# Substitutions in a minibinder against a Fibrobacter hydrolase

The target is an MBL fold metallo-hydrolase from Fibrobacter sp.

Target sequence: MMLLTVLKFITGPIQTNTYLVYNENKKSFIVDPSSGCDKLIELIKKESFDVESIVITHAHFDHIMGIPEILNISPNAAIYVNPLEKAMLQNAELNSSVLIGEDFTYQGNTIDLVEGEIAIGSFDVKVFEVPGHSPCGIALYIEKYLFCGDVLFAGSIGRTDFAGGDQRKLIEGIKTKLLTLPENTIVCPGHMGRTTIGREKKTNPFL

Starting minibinder sequence: MKELYKVGKEFYKALQKIRQLPLPAQRRLFPRIQTVIGYLIKALKAYKKDKKAYKKYLKEAKKALKELKEAASQ

Here is the predicted structure of the unmutated complex.
């Protein structure tokens, strides 16, 4: 039984929820760092967090642009991303960073983040592959928290009109993989406020 | 492509100003921000494939950006 703390930082040009998840031993991972992580970086240094991993739910520009900032202070952090998202991570047109003049890519090493139960550093997690918003976005389930990027939102779901999008796949993946989780599961989305599986099961108009 | 890039730069400047607002205001503007980026992405995809769709999405992006700027001023 592990005591987890989840902190949210709003980063990047379009208000990405970047999460810092840490345990009692200050082992930690970061979900979806966008650009402008100064407050997160200041906290990491102040509290001496051991950032073991960066987890990328999907590789749109606003979920990945902070990778270099984090690696600058935590150079040994492992980068986890689904293999089908890797092309976007490596291509500024595919991840859409060209639209804001950034031409961002990450060409370094990554570890494949695929469906199943895996260890990411000191944390045992369950990974769901939920395609449809992007080629293969993931939702990361640990204890009572679900980090789902842009798959599921309070009262909504991710857009499916971009490259790799498929609304039918997205809805089916949410229904069969995520809505079966305990109803008190806290949904930590890539944007906007948190919700619960139970609330979305009852009230989400897309599901 | 020159026009799409110009609209993208204007959008980015607007985003930098919005980021200086209190968080509740930023959250309230988020749906409008998503509308702008959505049309910009659609225009980018259409650029070399469908000139009519490109012009339509670019026009919609400009309209959405104007509305975002107006909403951000209040």
């Amino acid at each position: 039984m592990m005591l987890l703390t989840v902190l949210k930082f709003i980063t990047g040009p379009i208000q990405t929820n970047t999460y810092l998840v840490y345990n009692e031993n200050k082992k930690s991972f970061i979900v979806d760092p966008s650009s402008g992580c100064d407050k997160l970086i200041e906290l990491i240094k102040k509290e001496s967090f051991d950032v073991e991993s960066i987890v990328i739910t999907h590789a749109h520009f606003d979920h990945i642009m902070g990778i270099p900032e984090i690696l600058n202070i935590s150079p040994n952090a492992a980068i986890y991303v689904n293999p089908l998202e890797k092309a976007m991570l490596q291509n500024a047109e595919l991840n859409s960073s060209v639209l804001i003049g950034e031409d961002f890519t990450y060409q370094g090493n990554t570890i494949d983040l695929v469906e199943g139960e895996i260890a990411i550093g000191s944390f045992d997690v369950k990974v769901f592959e939920v395609p449809g918003h992007s080629p293969c976005g993931i939702a990361l389930y640990i204890e009572k928290y679900l980090f789902c990027g842009d798959v599921l939102f309070a009262g909504s779901i991710g857009r499916t009109d971009f490259a790799g999008g498929d609304q039918r796949k997205l809805i089916e993946g949410i229904k069969t993989k995520l809505l079966t989780l305990p109803e008190n599961t806290i949904v930590c989305p890539g944007h906007m406020g948190r919700t619960t599986i139970g609330r979305e099961k009852k009230t989400n108009p897309f599901l | 492509m020159k026009e799409l890039y110009k609209v993208g730069k204007e959008f980015y400047k607007a985003l930098q100003k919005i980021r200086q607002l209190p968080l509740p205001a930023q959250r309230r503007l988020f749906p409008r921000i998503q509308t702008v980026i959505g049309y910009l992405i659609k225009a980018l995809k259409a650029y070399k494939k469908d000139k009519k769709a490109y012009k339509k999405y670019l026009k919609e992006a400009k309209k959405a950006l104007k509305e975002l700027k107006e909403a951000a001023s209040q």

All structures and effects on binding described here are computed predictions, not laboratory measurements.

## Round 1

What happens when the starting binder takes Arg19→Lys in helix 1 and Thr35→Ile in helix 2?

Prediction: The pair is predicted to strengthen binding and is carried forward into the baseline, the best design so far. Lys19 keeps arginine's hydrogen bond to the backbone of target Gly12 but gives up its packing against target Thr11 and Gly12. Binder position 35 has no lasting contact with the target as either threonine or isoleucine. These contacts do not explain the gain, and neither substitution can be credited alone.

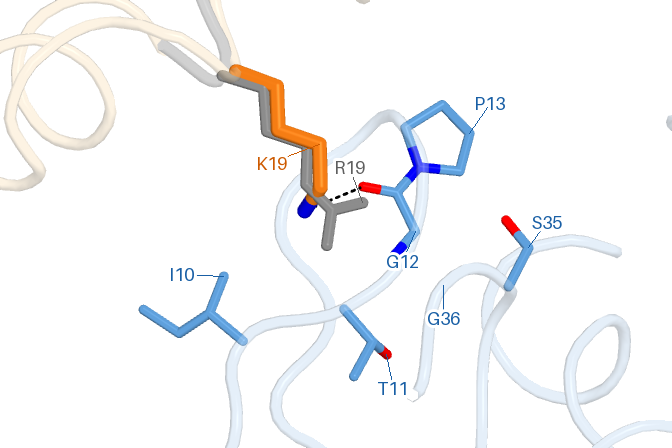
Arg19→Lys, with the old side chain in gray, the new one in orange and target residues, including Thr11 and Gly12, in blue. These views use one predicted model apiece and draw its polar contacts as dashes; the text follows the consensus of the predictions, so the two can differ.

## Round 2

How does the binder respond to Ile37→Tyr and Leu44→Ile, both in helix 2?

Prediction: Predicted binding is greatly reduced, so the baseline stands. Beforehand, binder Ile37 rests against target Phe61, and binder Leu44 against target Leu99. The variant cannot be placed reliably on the target, leaving its contacts unknown. A bulky tyrosine may crowd the first site, or isoleucine's branch near the backbone may fit the second poorly.

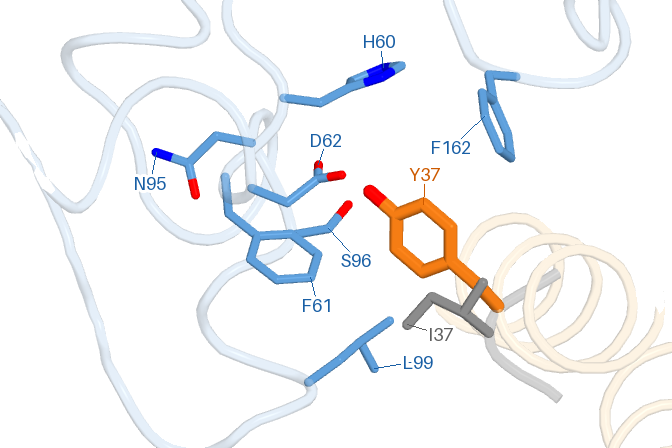
Ile37→Tyr among target residues including His60, Phe61, Leu99 and Phe162.

## Round 3

What comes of pairing Tyr5→Phe in the binder's first helix with Lys42→Tyr in its second?

Prediction: Together they are predicted to weaken binding, and neither is kept. Phe5 lies against target Val98 as tyrosine does. Tyr42 touches target Asp161 and hydrogen-bonds to it, but lacks lysine's salt bridge to that residue. Losing this attraction may outweigh removing a positive charge near target Arg159, though the missing hydroxyl at position 5 could also matter. Packing shifts elsewhere too, with binder Ile37 trading target Phe61 for Ile14.

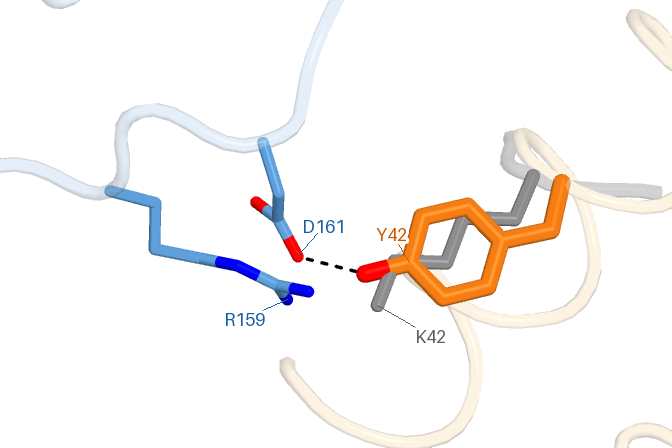
Lys42→Tyr beside target Arg159 and Asp161.

## Round 4

What does Tyr5→Gln do on its own in the binder's first helix?

Prediction: Predicted binding is reduced, and Tyr5 stays. The tyrosine packs against target Val98, whereas glutamine finds no stable partner. Farther away, binder Leu23 loses its contact with target Ile10, among other shifts. A flexible polar amide is probably a poorer match for valine's nonpolar surface than a broad aromatic ring.

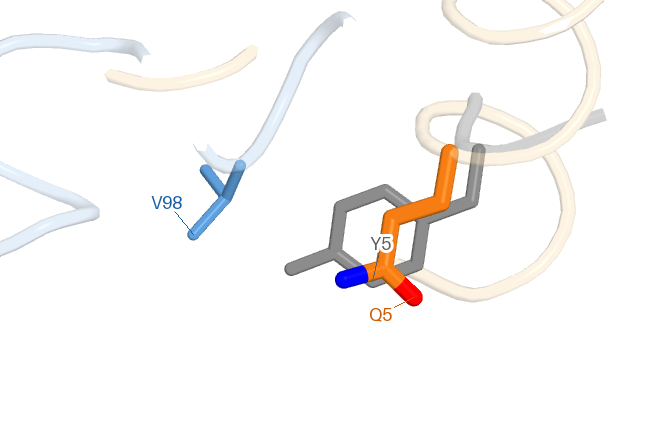
Tyr5→Gln next to target Val98.

## Round 5

How does Leu4→Phe, near the start of the binder's first helix, affect the design?

Prediction: This substitution is predicted to strengthen binding greatly, and it joins the baseline. Leucine contacts only target Leu99, while phenylalanine spans both Val98 and Leu99. The neighboring binder Tyr5 also gains packing against target Gly101 and Asp103, plus a hydrogen bond to Asp103.

The larger ring plausibly covers this hydrophobic patch more fully and helps seat its neighbor. The gain comes despite some losses along helix 2, including the contacts of binder Ile37 with target Phe61 and binder Ile41 with target Ser96.

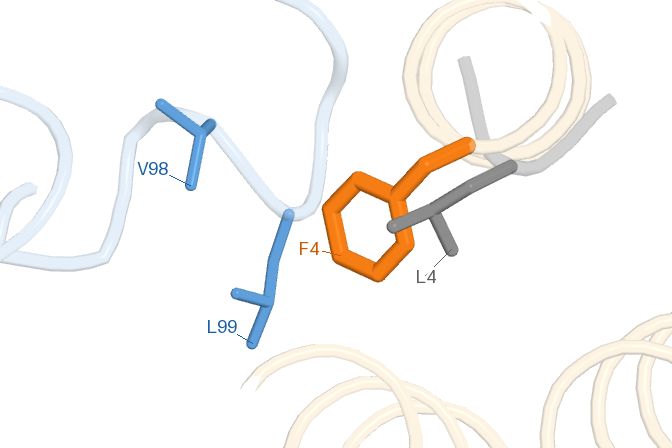
Leu4→Phe beside target Val98 and Leu99.

## Round 6

What follows from Met1→Glu at the binder's N-terminus together with Tyr5→Ile in helix 1?

Prediction: The combination is predicted to weaken binding and is set aside. Met1 only grazes target Glu93, and Glu1 makes no persistent contact. Tyr5 packs against target Val98, Gly101 and Asp103 and hydrogen-bonds to the last, whereas Ile5 just brushes Gly101. Losing the ring and hydroxyl is a likely cause, although a new negative charge near target Glu93 could contribute.

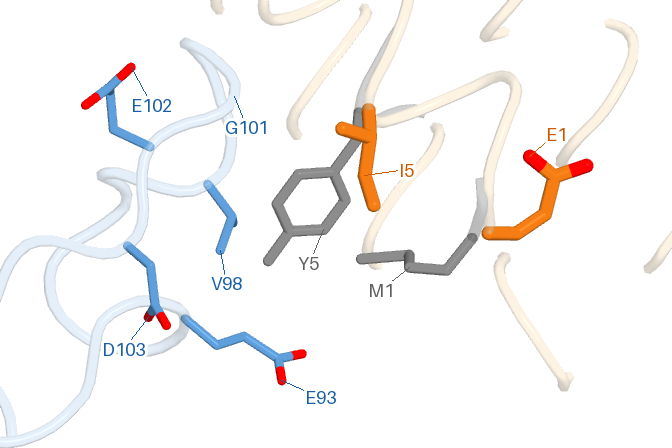
Tyr5→Ile and Met1→Glu with target residues including Glu93, Val98, Gly101 and Asp103.

## Round 7

What is the effect of Gln34→Leu in the binder's second helix?

Prediction: Predicted binding is essentially unchanged, and the baseline keeps Gln34. The backbone hydrogen bond to target Arg159 survives, while a second hydrogen bond to that residue disappears with glutamine's amide. Binder Phe30 picks up a contact with target Gln15. The amide seems to add little, or the new packing may offset its loss.

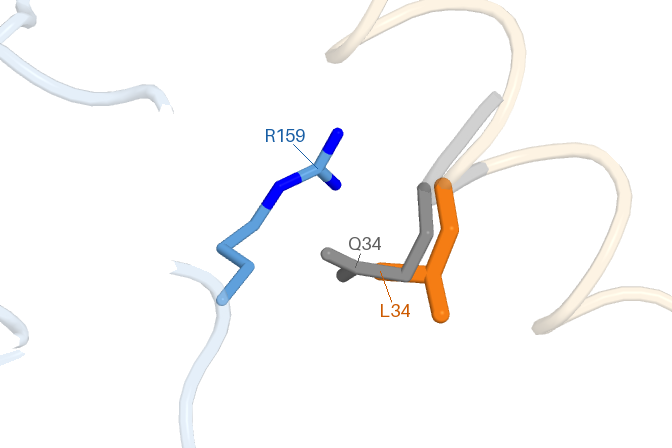
Gln34→Leu next to target Arg159.

## Round 8

How does the binder fare with Leu15→Phe in helix 1?

Prediction: Predicted binding is sharply reduced, so Leu15 remains. The leucine nestles against Pro13 and Ile14 in a target loop. With phenylalanine, no trustworthy arrangement of the complex emerges. The site may be too snug for a rigid ring, though no specific clash can be established.

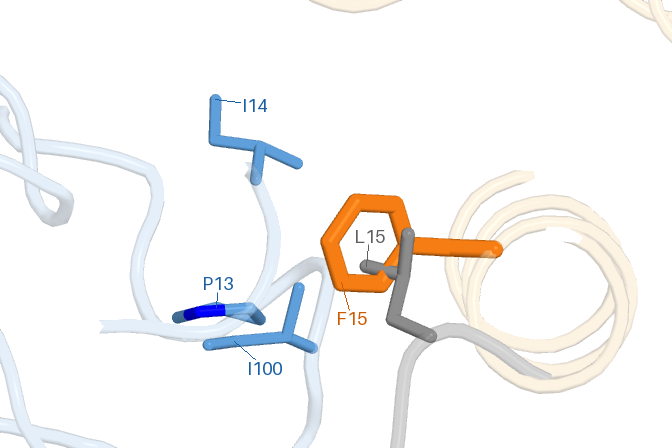
Leu15→Phe near target Pro13, Ile14 and Ile100.

## Round 9

What if the binder combines Tyr5→Leu in helix 1 with Ile41→Thr in helix 2?

Prediction: These substitutions are predicted to weaken binding, leaving the baseline as it is. Leu5 only skims target Val98 and Gly101, without tyrosine's packing and hydrogen bond at Asp103. Thr41 retains isoleucine's contact with target Phe162 but not the one with Asp161. Both smaller side chains appear to cover less of the target, so either could be responsible.

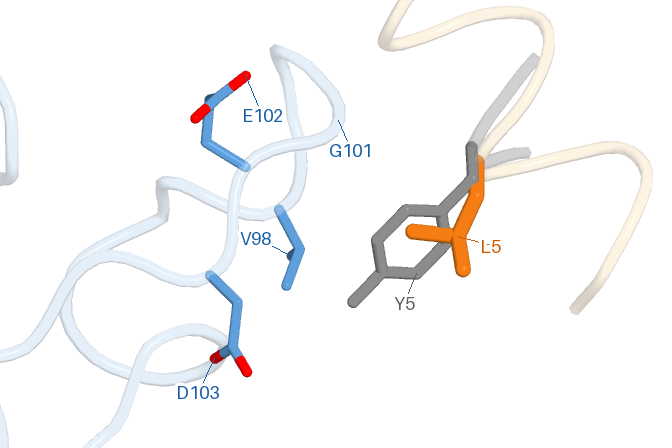
Tyr5→Leu with target Val98, Gly101, Glu102 and Asp103.

## Round 10

What results when Leu15→Phe is accompanied by Gly38→Ala in the binder's second helix?

Prediction: The pair is predicted to weaken binding greatly and is dropped. In the baseline, Leu15 meets target Pro13 and Ile14, while Gly38 lightly touches target Arg159 and Asp161. The variant's position on the target is too uncertain to assign contacts. Leu15→Phe alone causes a large setback in round 8, so this says little about alanine's added methyl group.

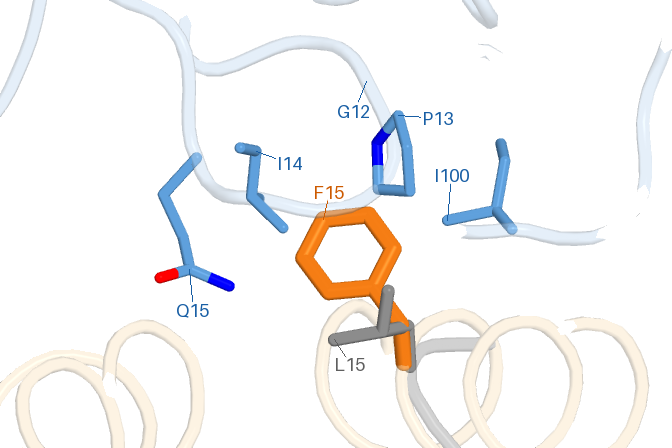
Leu15→Phe, overlaid on the earlier design's pose, near target residues including Pro13, Ile14 and Ile100.

## Round 11

What does Leu15→Val do in the binder's first helix?

Prediction: Predicted binding is greatly reduced, and leucine is retained. No dependable model of the complex shows what replaces its packing against target Pro13 and Ile14. Valine may be too short to reach them, and it is generally less favorable in a helix. Since larger and smaller hydrophobic residues both fare poorly, this site seems to select for shape.

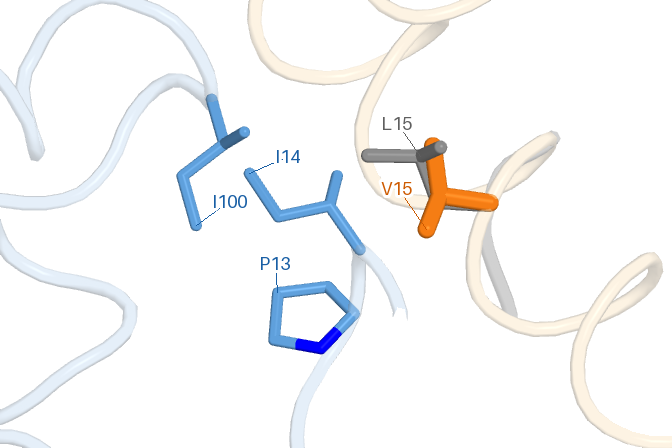
Leu15→Val, overlaid on the earlier design's pose, with target Pro13, Ile14 and Ile100.

## Round 12

How do Gly38→Thr and Ile41→Pro, about a turn apart in the binder's second helix, play out?

Prediction: They are predicted to weaken binding severely, and both are discarded. Gly38 originally makes glancing contact with target Arg159 and Asp161, and Ile41 leans on target Asp161 and Phe162. The new contacts are unknown because the variant has no reliable placement. Proline lacks the backbone NH needed for helical hydrogen bonding and may distort the helix, while threonine may need room that glycine does not.

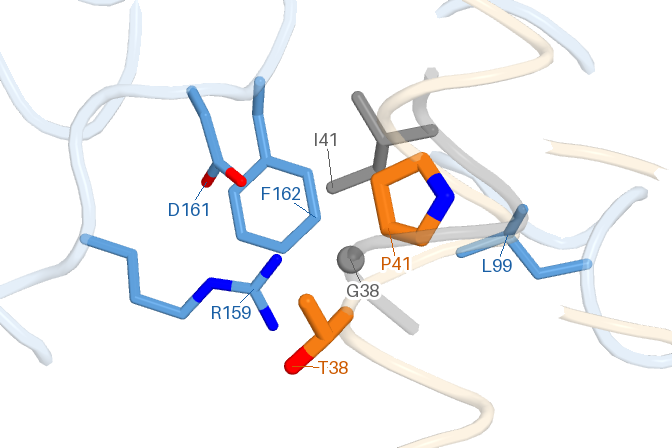
Ile41→Pro and Gly38→Thr with target Leu99, Arg159, Asp161 and Phe162.

## Round 13

What changes with Phe11→Leu in the binder's first helix?

Prediction: Predicted binding is reduced by a wide margin, so Phe11 stays. Its ring packs against target Ile100, whereas leucine makes only faint contact with target Leu99 and Ile100. Both side chains are hydrophobic, which suggests that the ring's reach and surface area are what count here.

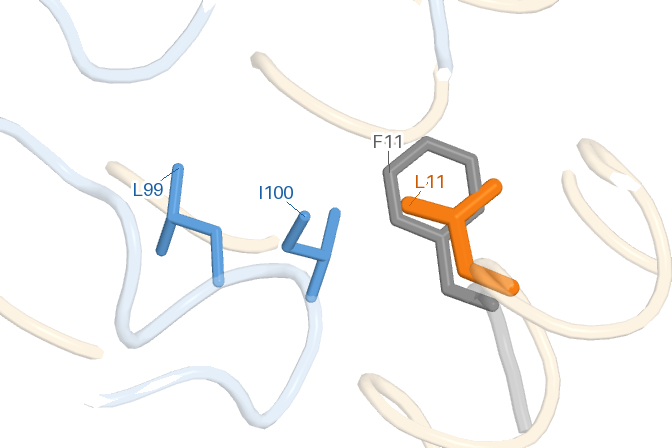
Phe11→Leu beside target Leu99 and Ile100.

## Round 14

What happens with Lys19→Arg, which returns this position in the binder's first helix to its starting residue?

Prediction: The reversal is predicted to strengthen binding and enters the baseline alongside Phe4 and Ile35. Lysine hydrogen-bonds to the backbone of target Gly12. Arginine bonds to the backbones of both target Ile10 and Gly12 and also packs against Ile10. Elsewhere, binder Phe30 gains contact with target Ile14, and binder Gln26 loses it with target Gln15.

Arginine's guanidinium group offers several hydrogen-bond donors, which probably helps it bridge two backbone sites. This hints that the gain in round 1 comes from Thr35→Ile, but that substitution is never tested alone, and the arrival of Phe4 may alter what position 19 prefers.

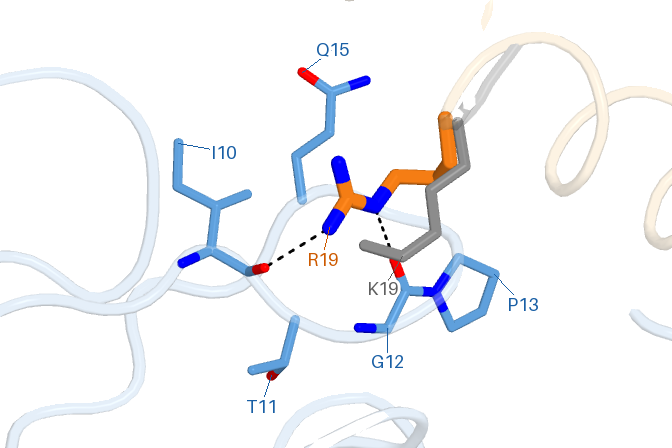
Lys19→Arg near target residues including Ile10, Thr11 and Gly12.

## Round 15

How does the design respond to Leu40→Ile in the binder's second helix?

Prediction: The swap is predicted to weaken binding greatly and is not adopted. Both isomers contact target Leu99. However, binder Phe4 loses its packing against that leucine, and binder Tyr5 its packing against target Asp103, while new contacts appear elsewhere, such as binder Ile41 with target Leu99. Moving the branch closer to the backbone may disturb how the two helices share this patch, though the contacts only partly explain so large an effect.

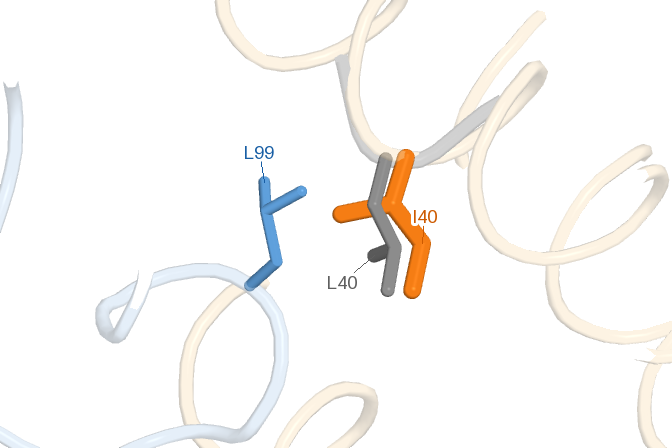
Leu40→Ile next to target Leu99.

## Round 16

What do Lys9→Arg in the binder's first helix and Lys55→Arg in its third do together?

Prediction: Predicted binding is about the same, and the baseline retains both lysines. Lys9 packs against target Gly101, hydrogen-bonds to its backbone and forms a salt bridge with target Glu102. Arg9 keeps only the packing. Binder position 55 has no sustained target contact in either form. The lost polar contacts may be worth little, perhaps because water competes for them.

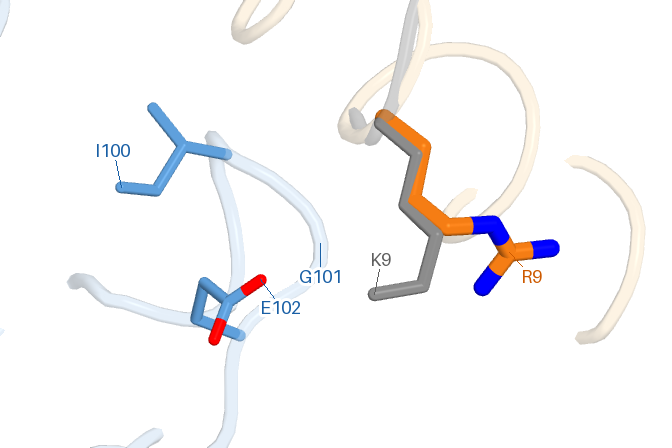
Lys9→Arg with target Ile100, Gly101 and Glu102.

## Which design comes out on top?

The best design is the one from round 14. It differs from the start by Leu4→Phe and Thr35→Ile, its predicted binding is greatly improved, and its interface is modelled with confidence.

Final sequence: MKEFYKVGKEFYKALQKIRQLPLPAQRRLFPRIQIVIGYLIKALKAYKKDKKAYKKYLKEAKKALKELKEAASQ

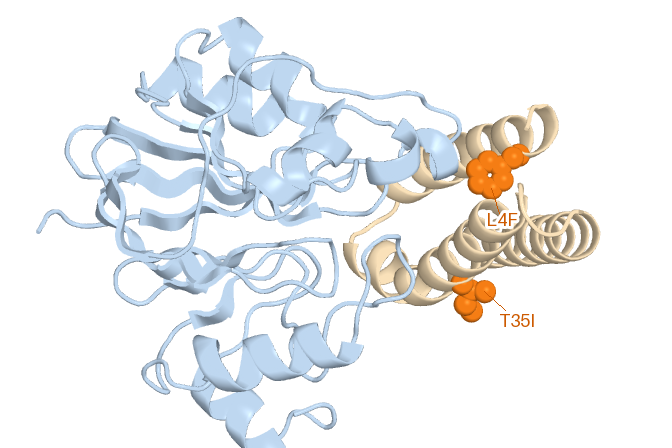
The final complex, with the target in pale blue, the binder in pale orange and the changed side chains, Phe4 and Ile35, as orange spheres.

## What does this target want from a binder?

The predictions favor broad hydrophobic coverage of target Val98, Leu99 and Ile100, with aromatic rings at binder positions 4, 5 and 11 and leucine at 40. Tyrosine suits position 5, where it also hydrogen-bonds to target Asp103. Every variant replacing it fares worse, although only glutamine is tested alone.

Around target residues 10 to 14, the predictions favor leucine at binder position 15 for packing and arginine at 19 for hydrogen bonds to the target's backbone. Binder Tyr12, Leu23, Phe30 and Ile33 add packing here, but alternatives are untested. Binder Ile37 and Ile41 meet target Phe162, and binder Leu44 meets target Val98. Keeping these three aliphatic residues looks prudent, though the evidence comes only from paired substitutions. Binder positions 9, 34 and 55 appear to tolerate the replacements tried.

The predictions argue against resizing binder Leu15, trading the rings at 5 and 11 for smaller side chains and, less directly, putting proline in helix 2. They also warn against assuming that similar residues are interchangeable, since even isoleucine for leucine at position 40 carries a large predicted cost.